This case concerns the HTH arsR-type domain-containing protein from a Thermoprotei archaeon, and a nanobody directed against it.

Target sequence: MPEKILSVTEALRNPRRRLIVSYLIERLEVPFSKLARELNMSAGTLYNHLAILLRVGLINMYRKRGRVFVRINEELLINKRVNKCVSSV

Starting nanobody, numbered sequentially along the chain: QVQLQESGGGTVQPGGSLKLSCSAAPEISSSIGAFGWFRQAPGQEREFVAGIVWNIDITYYADSVKGRFTISRDNAMNAVYLQMNSVKAEDTAVYYCAASKGVLPPSRERSYDYWGQGTQVTVSS

Both the structures described here and the effects reported for each change were computed, by predicting each complex and scoring its interface; nothing was measured.

The first candidate carried the substitution Gly102→Ser, and its predicted effect was neutral. Residue 102 sits in CDR3 of the binder, where the glycine made only marginal contact with target Ile78. The serine did the same. A small hydroxymethyl group at the margin probably added too little surface to matter. The working design remained the starting nanobody.

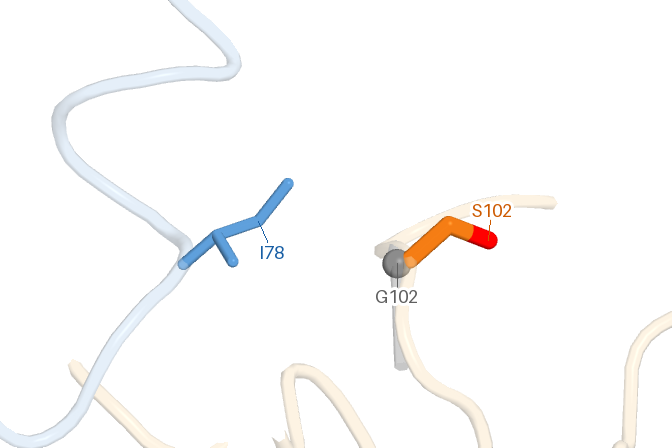
Close-up of Gly102→Ser beside target Ile78, with the old side chain in gray, the new one in orange and the target's residues in blue. Only one of the repeated predictions is pictured each time, with dashes for its possible hydrogen bonds; a bond that most other predictions lack is treated as absent in the text.

The next candidate combined Asn55→Met in CDR2 with Lys101→Phe and Val103→Ser in CDR3; the predicted effect was negative. In the working design, the Asn55 side chain hydrogen-bonded to the backbone of target Leu77 and lay against that residue. Val103 rested on target Glu74 and Leu77, while Lys101 only grazed Ile78. The model could not place the altered binder with confidence, so its new contacts cannot be read. Methionine lacks the amide's hydrogen-bonding ability and serine offers less greasy surface than valine, so either change may have hurt, but the combination does not separate them. The working design was kept.

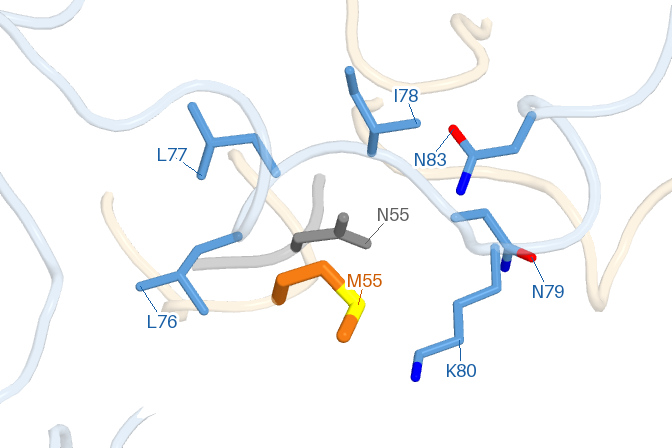
Close-up of Asn55→Met, with target Leu76, Leu77, Ile78, Asn79, Lys80 and Asn83 drawn.

Ser29→Thr, in CDR1, was tried alone, and the predicted effect was neutral. Ser29 had a slight contact with target Lys80, and the threonine kept no steady contact with the target at all. The lost touch was presumably too weak to count, and the extra methyl group found nothing to cover. The working design did not change.

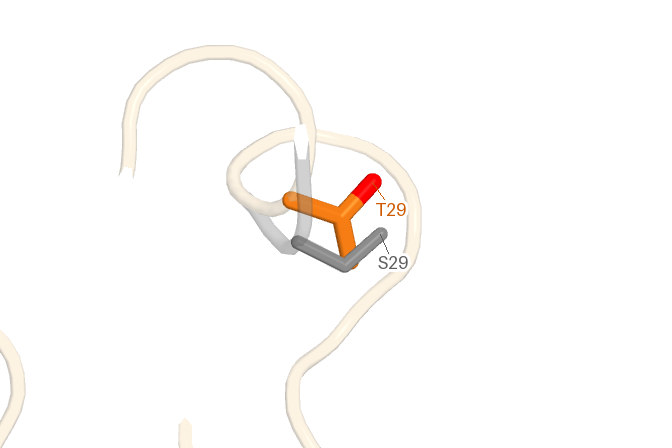
Close-up of Ser29→Thr, with no target residue close enough to be drawn.

A candidate with Val103→Thr, Leu104→Phe and Ser107→Ala, all in CDR3, followed, and its predicted effect was strongly negative. Val103 had lain against target Glu74 and Leu77, Leu104 had brushed Ile25, and Ser107 had hydrogen-bonded to Glu26. No reliable placement emerged for the new side chains. Alanine cannot make the hydrogen bond that serine made, which may be part of the loss, though the shares of the three changes are unknown. The working design stood.

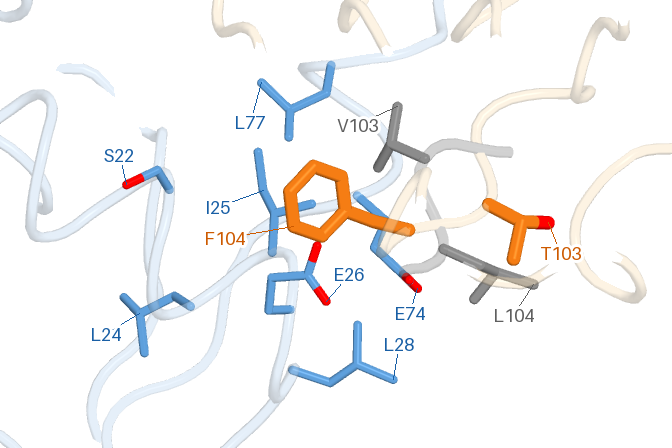
Close-up of Val103→Thr and Leu104→Phe, laid onto the earlier design's pose, with target Ser22, Leu24, Ile25, Glu26, Leu28, Glu74 and Leu77 drawn.

Tyr60→Ser in CDR2 was joined with Leu104→Val and Ser107→Gly in CDR3, and the predicted effect was strongly negative. The Tyr60 side chain had hydrogen-bonded to the backbone of target Ser22 while covering Ser22 and Glu26; Ser107 had hydrogen-bonded to Glu26, and Leu104 had touched Ile25 lightly. The predicted pose was too uncertain to show what replaced these contacts. All three substitutions shortened a side chain, so lost contact surface is a plausible cause, but not one that can be pinned to any one position. The working design was retained.

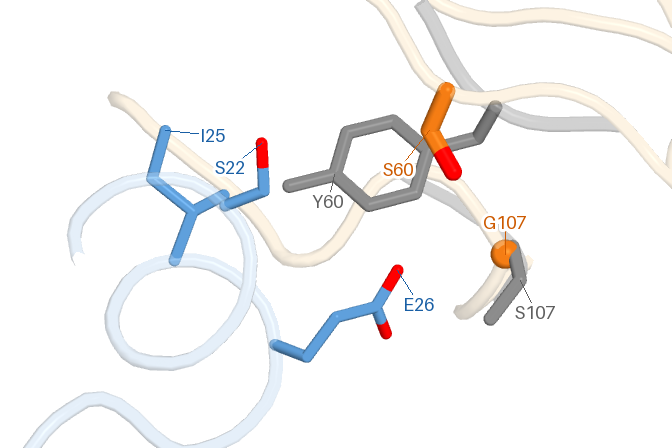
Close-up of Tyr60→Ser and Ser107→Gly, with target Ser22, Ile25 and Glu26 drawn.

With Ser30→Asn in CDR1, the predicted effect was neutral. Both the serine and the asparagine made only a marginal contact with target Lys80. Exchanging one uncharged polar group for a somewhat larger one seems to have mattered little at this edge of the interface. The working design was still the starting nanobody.

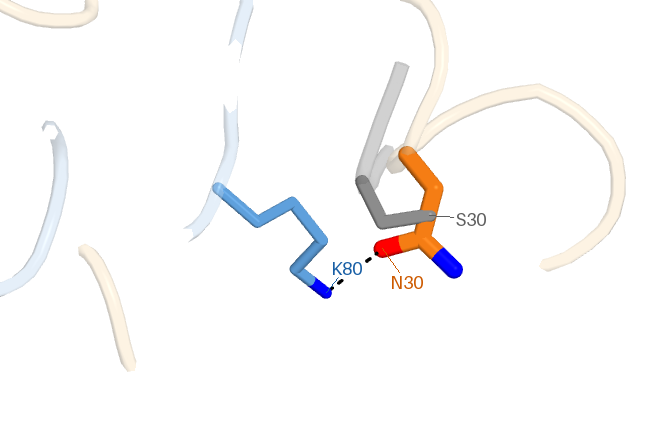
Close-up of Ser30→Asn beside target Lys80.

The next candidate brought together Ser30→Asp and Gly33→Asn in CDR1 and Ser107→Arg in CDR3, and the predicted effect was positive. Asp30 lost the slight contact that Ser30 had made with target Lys80. At position 33, where glycine had only grazed target Ile78, asparagine lay firmly against it. At position 107, the serine's hydrogen bond to target Glu26 gave way to a salt bridge from the arginine. Nearby, Pro106 came to rest on Glu26, while Val103 lost its contact with Glu74. Pairing a positive side chain with the acidic Glu26 is a likely contributor, but the three changes were never tested apart. All three were carried forward into a new working design.

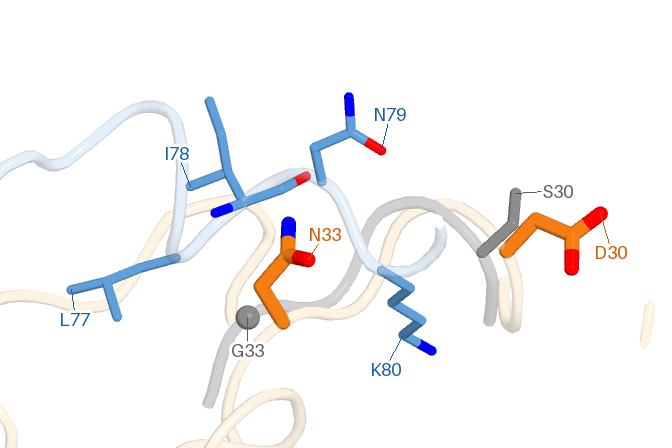
Close-up of Gly33→Asn and Ser30→Asp, with target Leu77, Ile78, Asn79 and Lys80 drawn.

On this updated design, Asn55→Gly and Ile58→Tyr in CDR2 were combined with Arg107→Asn in CDR3; the predicted effect was strongly negative. The Asn55 side chain had hydrogen-bonded to the backbone of target Leu77, Ile58 had nestled against Val21 and Ser22, and Arg107 had formed its salt bridge with Glu26. The new complex was not modelled with confidence. Glycine has no side chain to hydrogen-bond and asparagine no charge to pair with Glu26, so both losses may have contributed, alongside the bulkier tyrosine. The working design was unchanged.

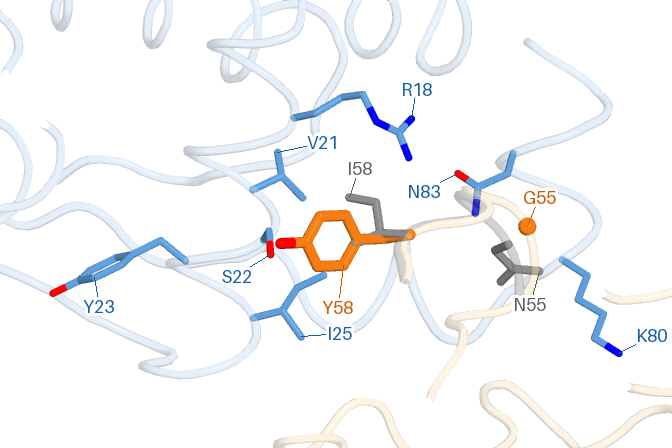
Close-up of Ile58→Tyr and Asn55→Gly, laid onto the earlier design's pose, with target Arg18, Val21, Ser22, Tyr23, Ile25, Lys80 and Asn83 drawn.

Val53→Met, a lone substitution in CDR2, had a predicted effect that was negative. Val53 had lain against target Ile25. The methionine's own contacts could not be established, because its pose was uncertain. Both side chains are hydrophobic, so the difference may lie in methionine's greater length and flexibility, which could suit this spot less well than compact valine. Valine stayed in the working design.

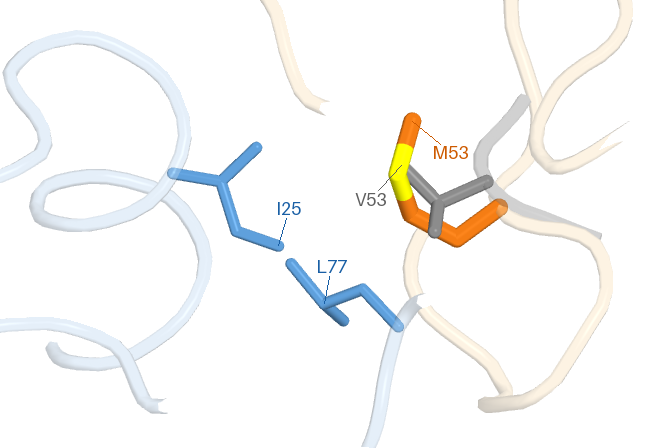
Close-up of Val53→Met, with target Ile25 and Leu77 drawn.

Asn55→Asp was tested by itself, and the predicted effect was strongly negative. The asparagine side chain had hydrogen-bonded to the backbone of target Leu77; with aspartate, the model no longer settled on a dependable pose. The two side chains are nearly the same size, which suggests that the negative charge, rather than any change in bulk, was the problem. The working design kept its asparagine.

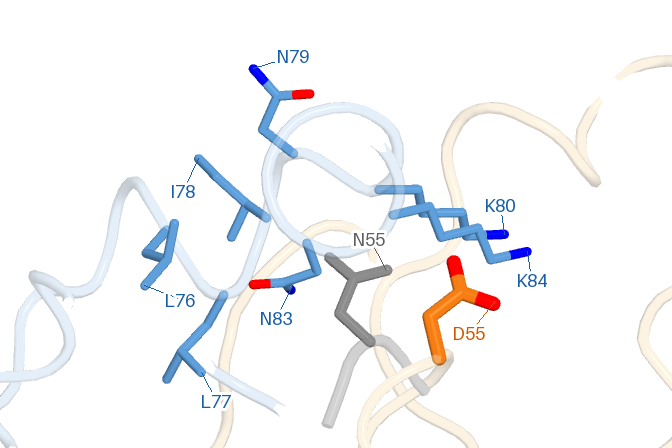
Close-up of Asn55→Asp, laid onto the earlier design's pose, with target Leu76, Leu77, Ile78, Asn79, Lys80, Asn83 and Lys84 drawn.

At the same position, Asn55→Ser was tried alone, and its predicted effect was neutral. The shorter serine side chain still hydrogen-bonded to the backbone of target Leu77, as the asparagine had. An uncharged polar group able to keep that bond appears to be sufficient here. Since the candidate matched the working design without surpassing it, asparagine was retained.

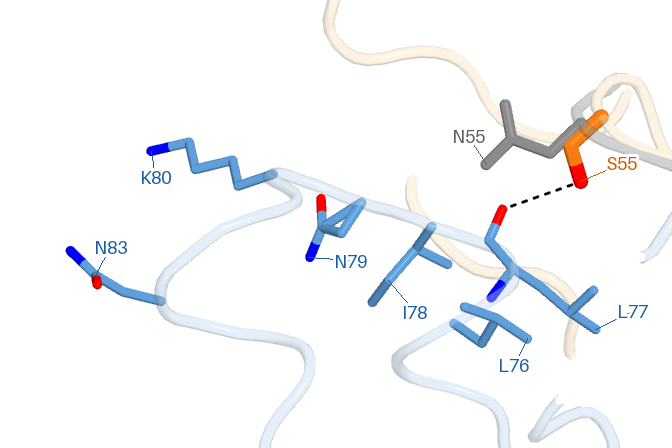
Close-up of Asn55→Ser, with target Leu76, Leu77, Ile78, Asn79, Lys80 and Asn83 drawn.

A candidate with Asn55→Asp in CDR2 and Lys101→Arg and Arg107→Ser in CDR3 came next, and the predicted effect was strongly negative. Asn55 had supplied the hydrogen bond to the backbone of target Leu77, Arg107 the salt bridge to Glu26, and Lys101 only a faint touch on Ile78. The new contacts could not be resolved. Aspartate at 55 had already been strongly negative by itself, so it probably accounts for much of the result; what the other two changes added is unclear. The working design was kept.

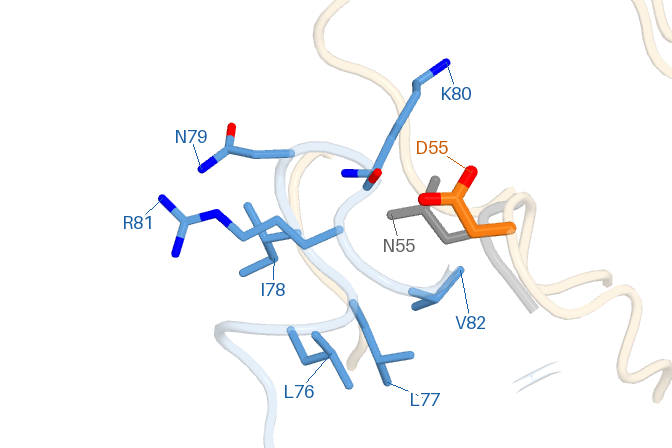
Close-up of Asn55→Asp, with target Leu76, Leu77, Ile78, Asn79, Lys80, Arg81 and Val82 drawn.

For Val103→Leu in CDR3, the predicted effect was negative. Valine had rested on target Leu77, and leucine did too, so the listed contacts do not explain the decline. The larger side chain may simply fit less comfortably, but that is a guess. Valine remained in the working design.

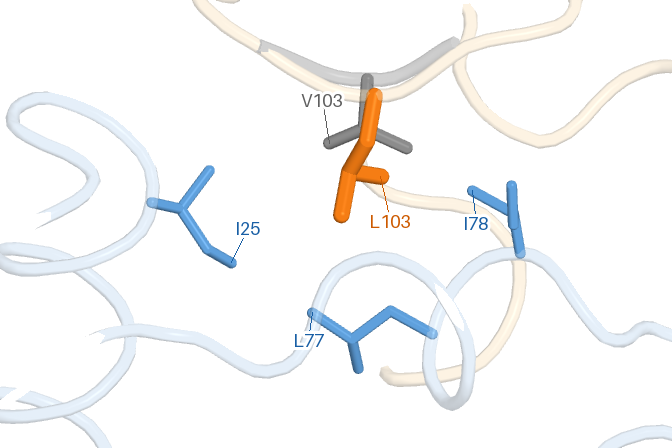
Close-up of Val103→Leu, with target Ile25, Leu77 and Ile78 drawn.

Asn55→Leu and Tyr60→Gln in CDR2 were then combined with Leu104→Asp in CDR3, and the predicted effect was strongly negative. Asn55 had hydrogen-bonded to the backbone of target Leu77. Tyr60 had bonded likewise to the backbone of Ser22 and covered Ser22, Ile25 and Glu26, and Leu104 had lain against Ile25, Leu28 and Glu74. None of the replacements could be placed reliably. Each exchanged its predecessor's polarity or bulk for something quite different, so the damage cannot be assigned to one position. The working design held.

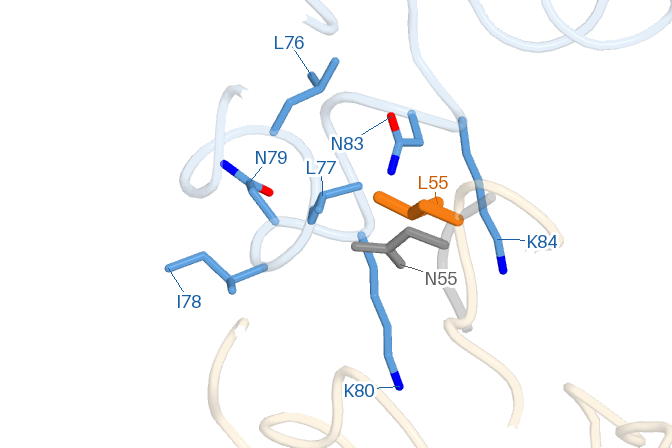
Close-up of Asn55→Leu, laid onto the earlier design's pose, with target Leu76, Leu77, Ile78, Asn79, Lys80, Asn83 and Lys84 drawn.

Pro105→Phe, a lone substitution in CDR3, had a predicted effect that was strongly positive. The proline had made only light contact with target Ile25 and Glu26. The phenylalanine lay across Glu26, Arg27 and Leu28, and residue 105 gained a backbone-to-backbone hydrogen bond with Ile25. Val103 also recovered its contact with Glu74. The broad aromatic side chain probably helped by covering surface that proline had left largely open. Phe105 was carried forward into a new working design.

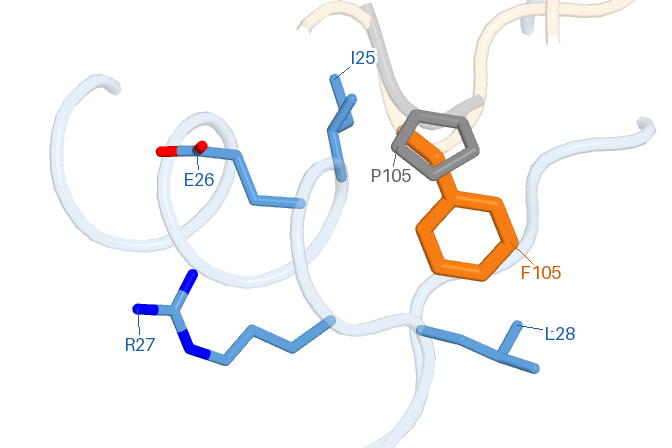
Close-up of Pro105→Phe, with target Ile25, Glu26, Arg27 and Leu28 drawn.

Phe35→Tyr in CDR1, Asn55→Ser in CDR2 and Lys101→Arg in CDR3 were introduced together, and the predicted effect was neutral. Residue 35 had no steady contact with the target before or after, and residue 101 merely skimmed target Ile78 in both forms. Ser55 preserved the hydrogen bond to the backbone of Leu77. A backbone hydrogen bond from the binder's Ser29 to target Lys80 disappeared, without visible cost overall. These exchanges kept the general character of each side chain, which may be why little changed. The working design stayed as it was.

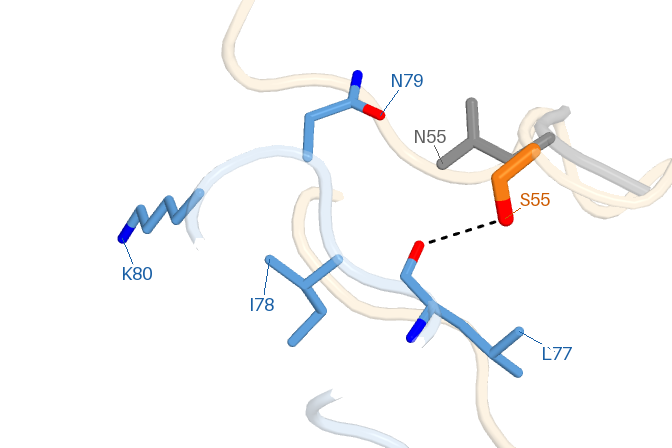
Close-up of Asn55→Ser, with target Leu77, Ile78, Asn79 and Lys80 drawn.

Ile56→Glu and Tyr60→Arg in CDR2 were paired with Lys101→Gln in CDR3, and the predicted effect was strongly negative. Ile56 had lain against target Leu12 and Leu77, with its backbone hydrogen-bonded to Arg18. Tyr60 had hydrogen-bonded to Ser22, including its backbone, and covered Ser22, Ile25 and Glu26; Lys101 had made only slight contact with Ile78. The model gave no trustworthy view of the new arrangement. Placing a charged glutamate where isoleucine had met two leucines is a plausible source of harm, though the other changes may share in it. The working design was not replaced.

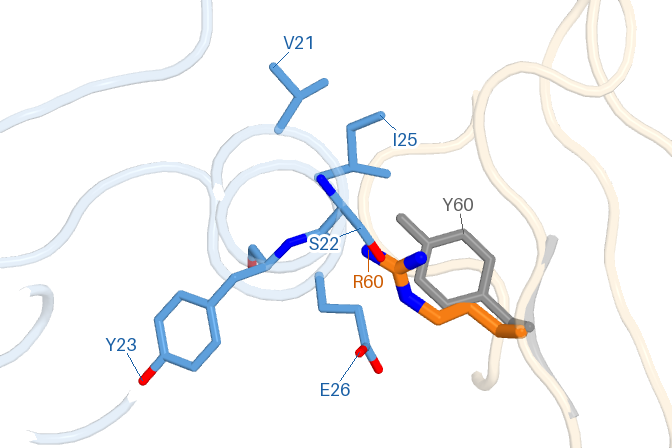
Close-up of Tyr60→Arg, laid onto the earlier design's pose, with target Val21, Ser22, Tyr23, Ile25 and Glu26 drawn.

The best design overall was therefore the starting nanobody with Ser30→Asp, Gly33→Asn, Pro105→Phe and Ser107→Arg, predicted to be far better than the start.

Final design: QVQLQESGGGTVQPGGSLKLSCSAAPEISDSINAFGWFRQAPGQEREFVAGIVWNIDITYYADSVKGRFTISRDNAMNAVYLQMNSVKAEDTAVYYCAASKGVLFPRRERSYDYWGQGTQVTVSS

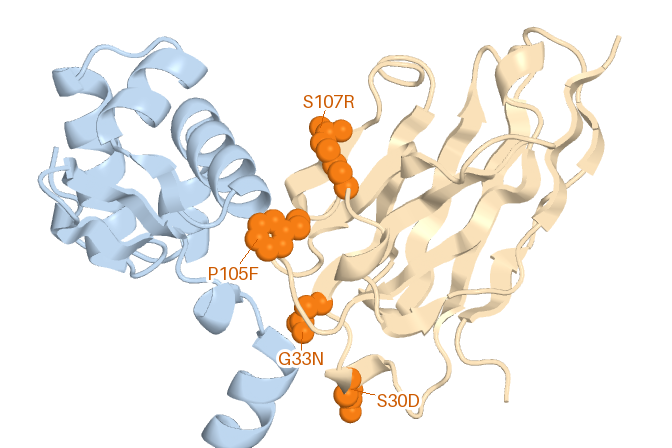
The whole final complex, with the target in pale blue, the binder in pale orange and the side chains that differ from the start as orange spheres.

Taken together, the predictions favor a binder that meets this target with a mostly hydrophobic surface and a few well-placed polar contacts. The clearest preference is for a large aromatic side chain at position 105, lying over target Glu26, Arg27 and Leu28. Position 55 calls for a small, uncharged polar side chain that can hydrogen-bond to the backbone of target Leu77: asparagine and serine served equally well, while aspartate was strongly unfavorable. Compact valine is preferred at 53, against target Ile25, and at 103, against Leu77 and Glu74; methionine at the first and leucine at the second were each predicted to be worse.

Other lessons are less certain, because the changes came in groups. Arginine at 107, facing the acidic Glu26, and asparagine at 33, against Ile78, belonged to a favorable set. Leu104, Ile56, Ile58 and Tyr60 all made substantial contacts in the final model, and every candidate that altered any of them was strongly unfavorable, so keeping them is the cautious choice. Positions 29, 30 and 102, at the margin, tolerated small polar changes with little effect, and offer less to gain. The predictions advise most firmly against a negative charge at 55, and more tentatively against trading the hydrophobic residues at 56 and 104 for acidic ones.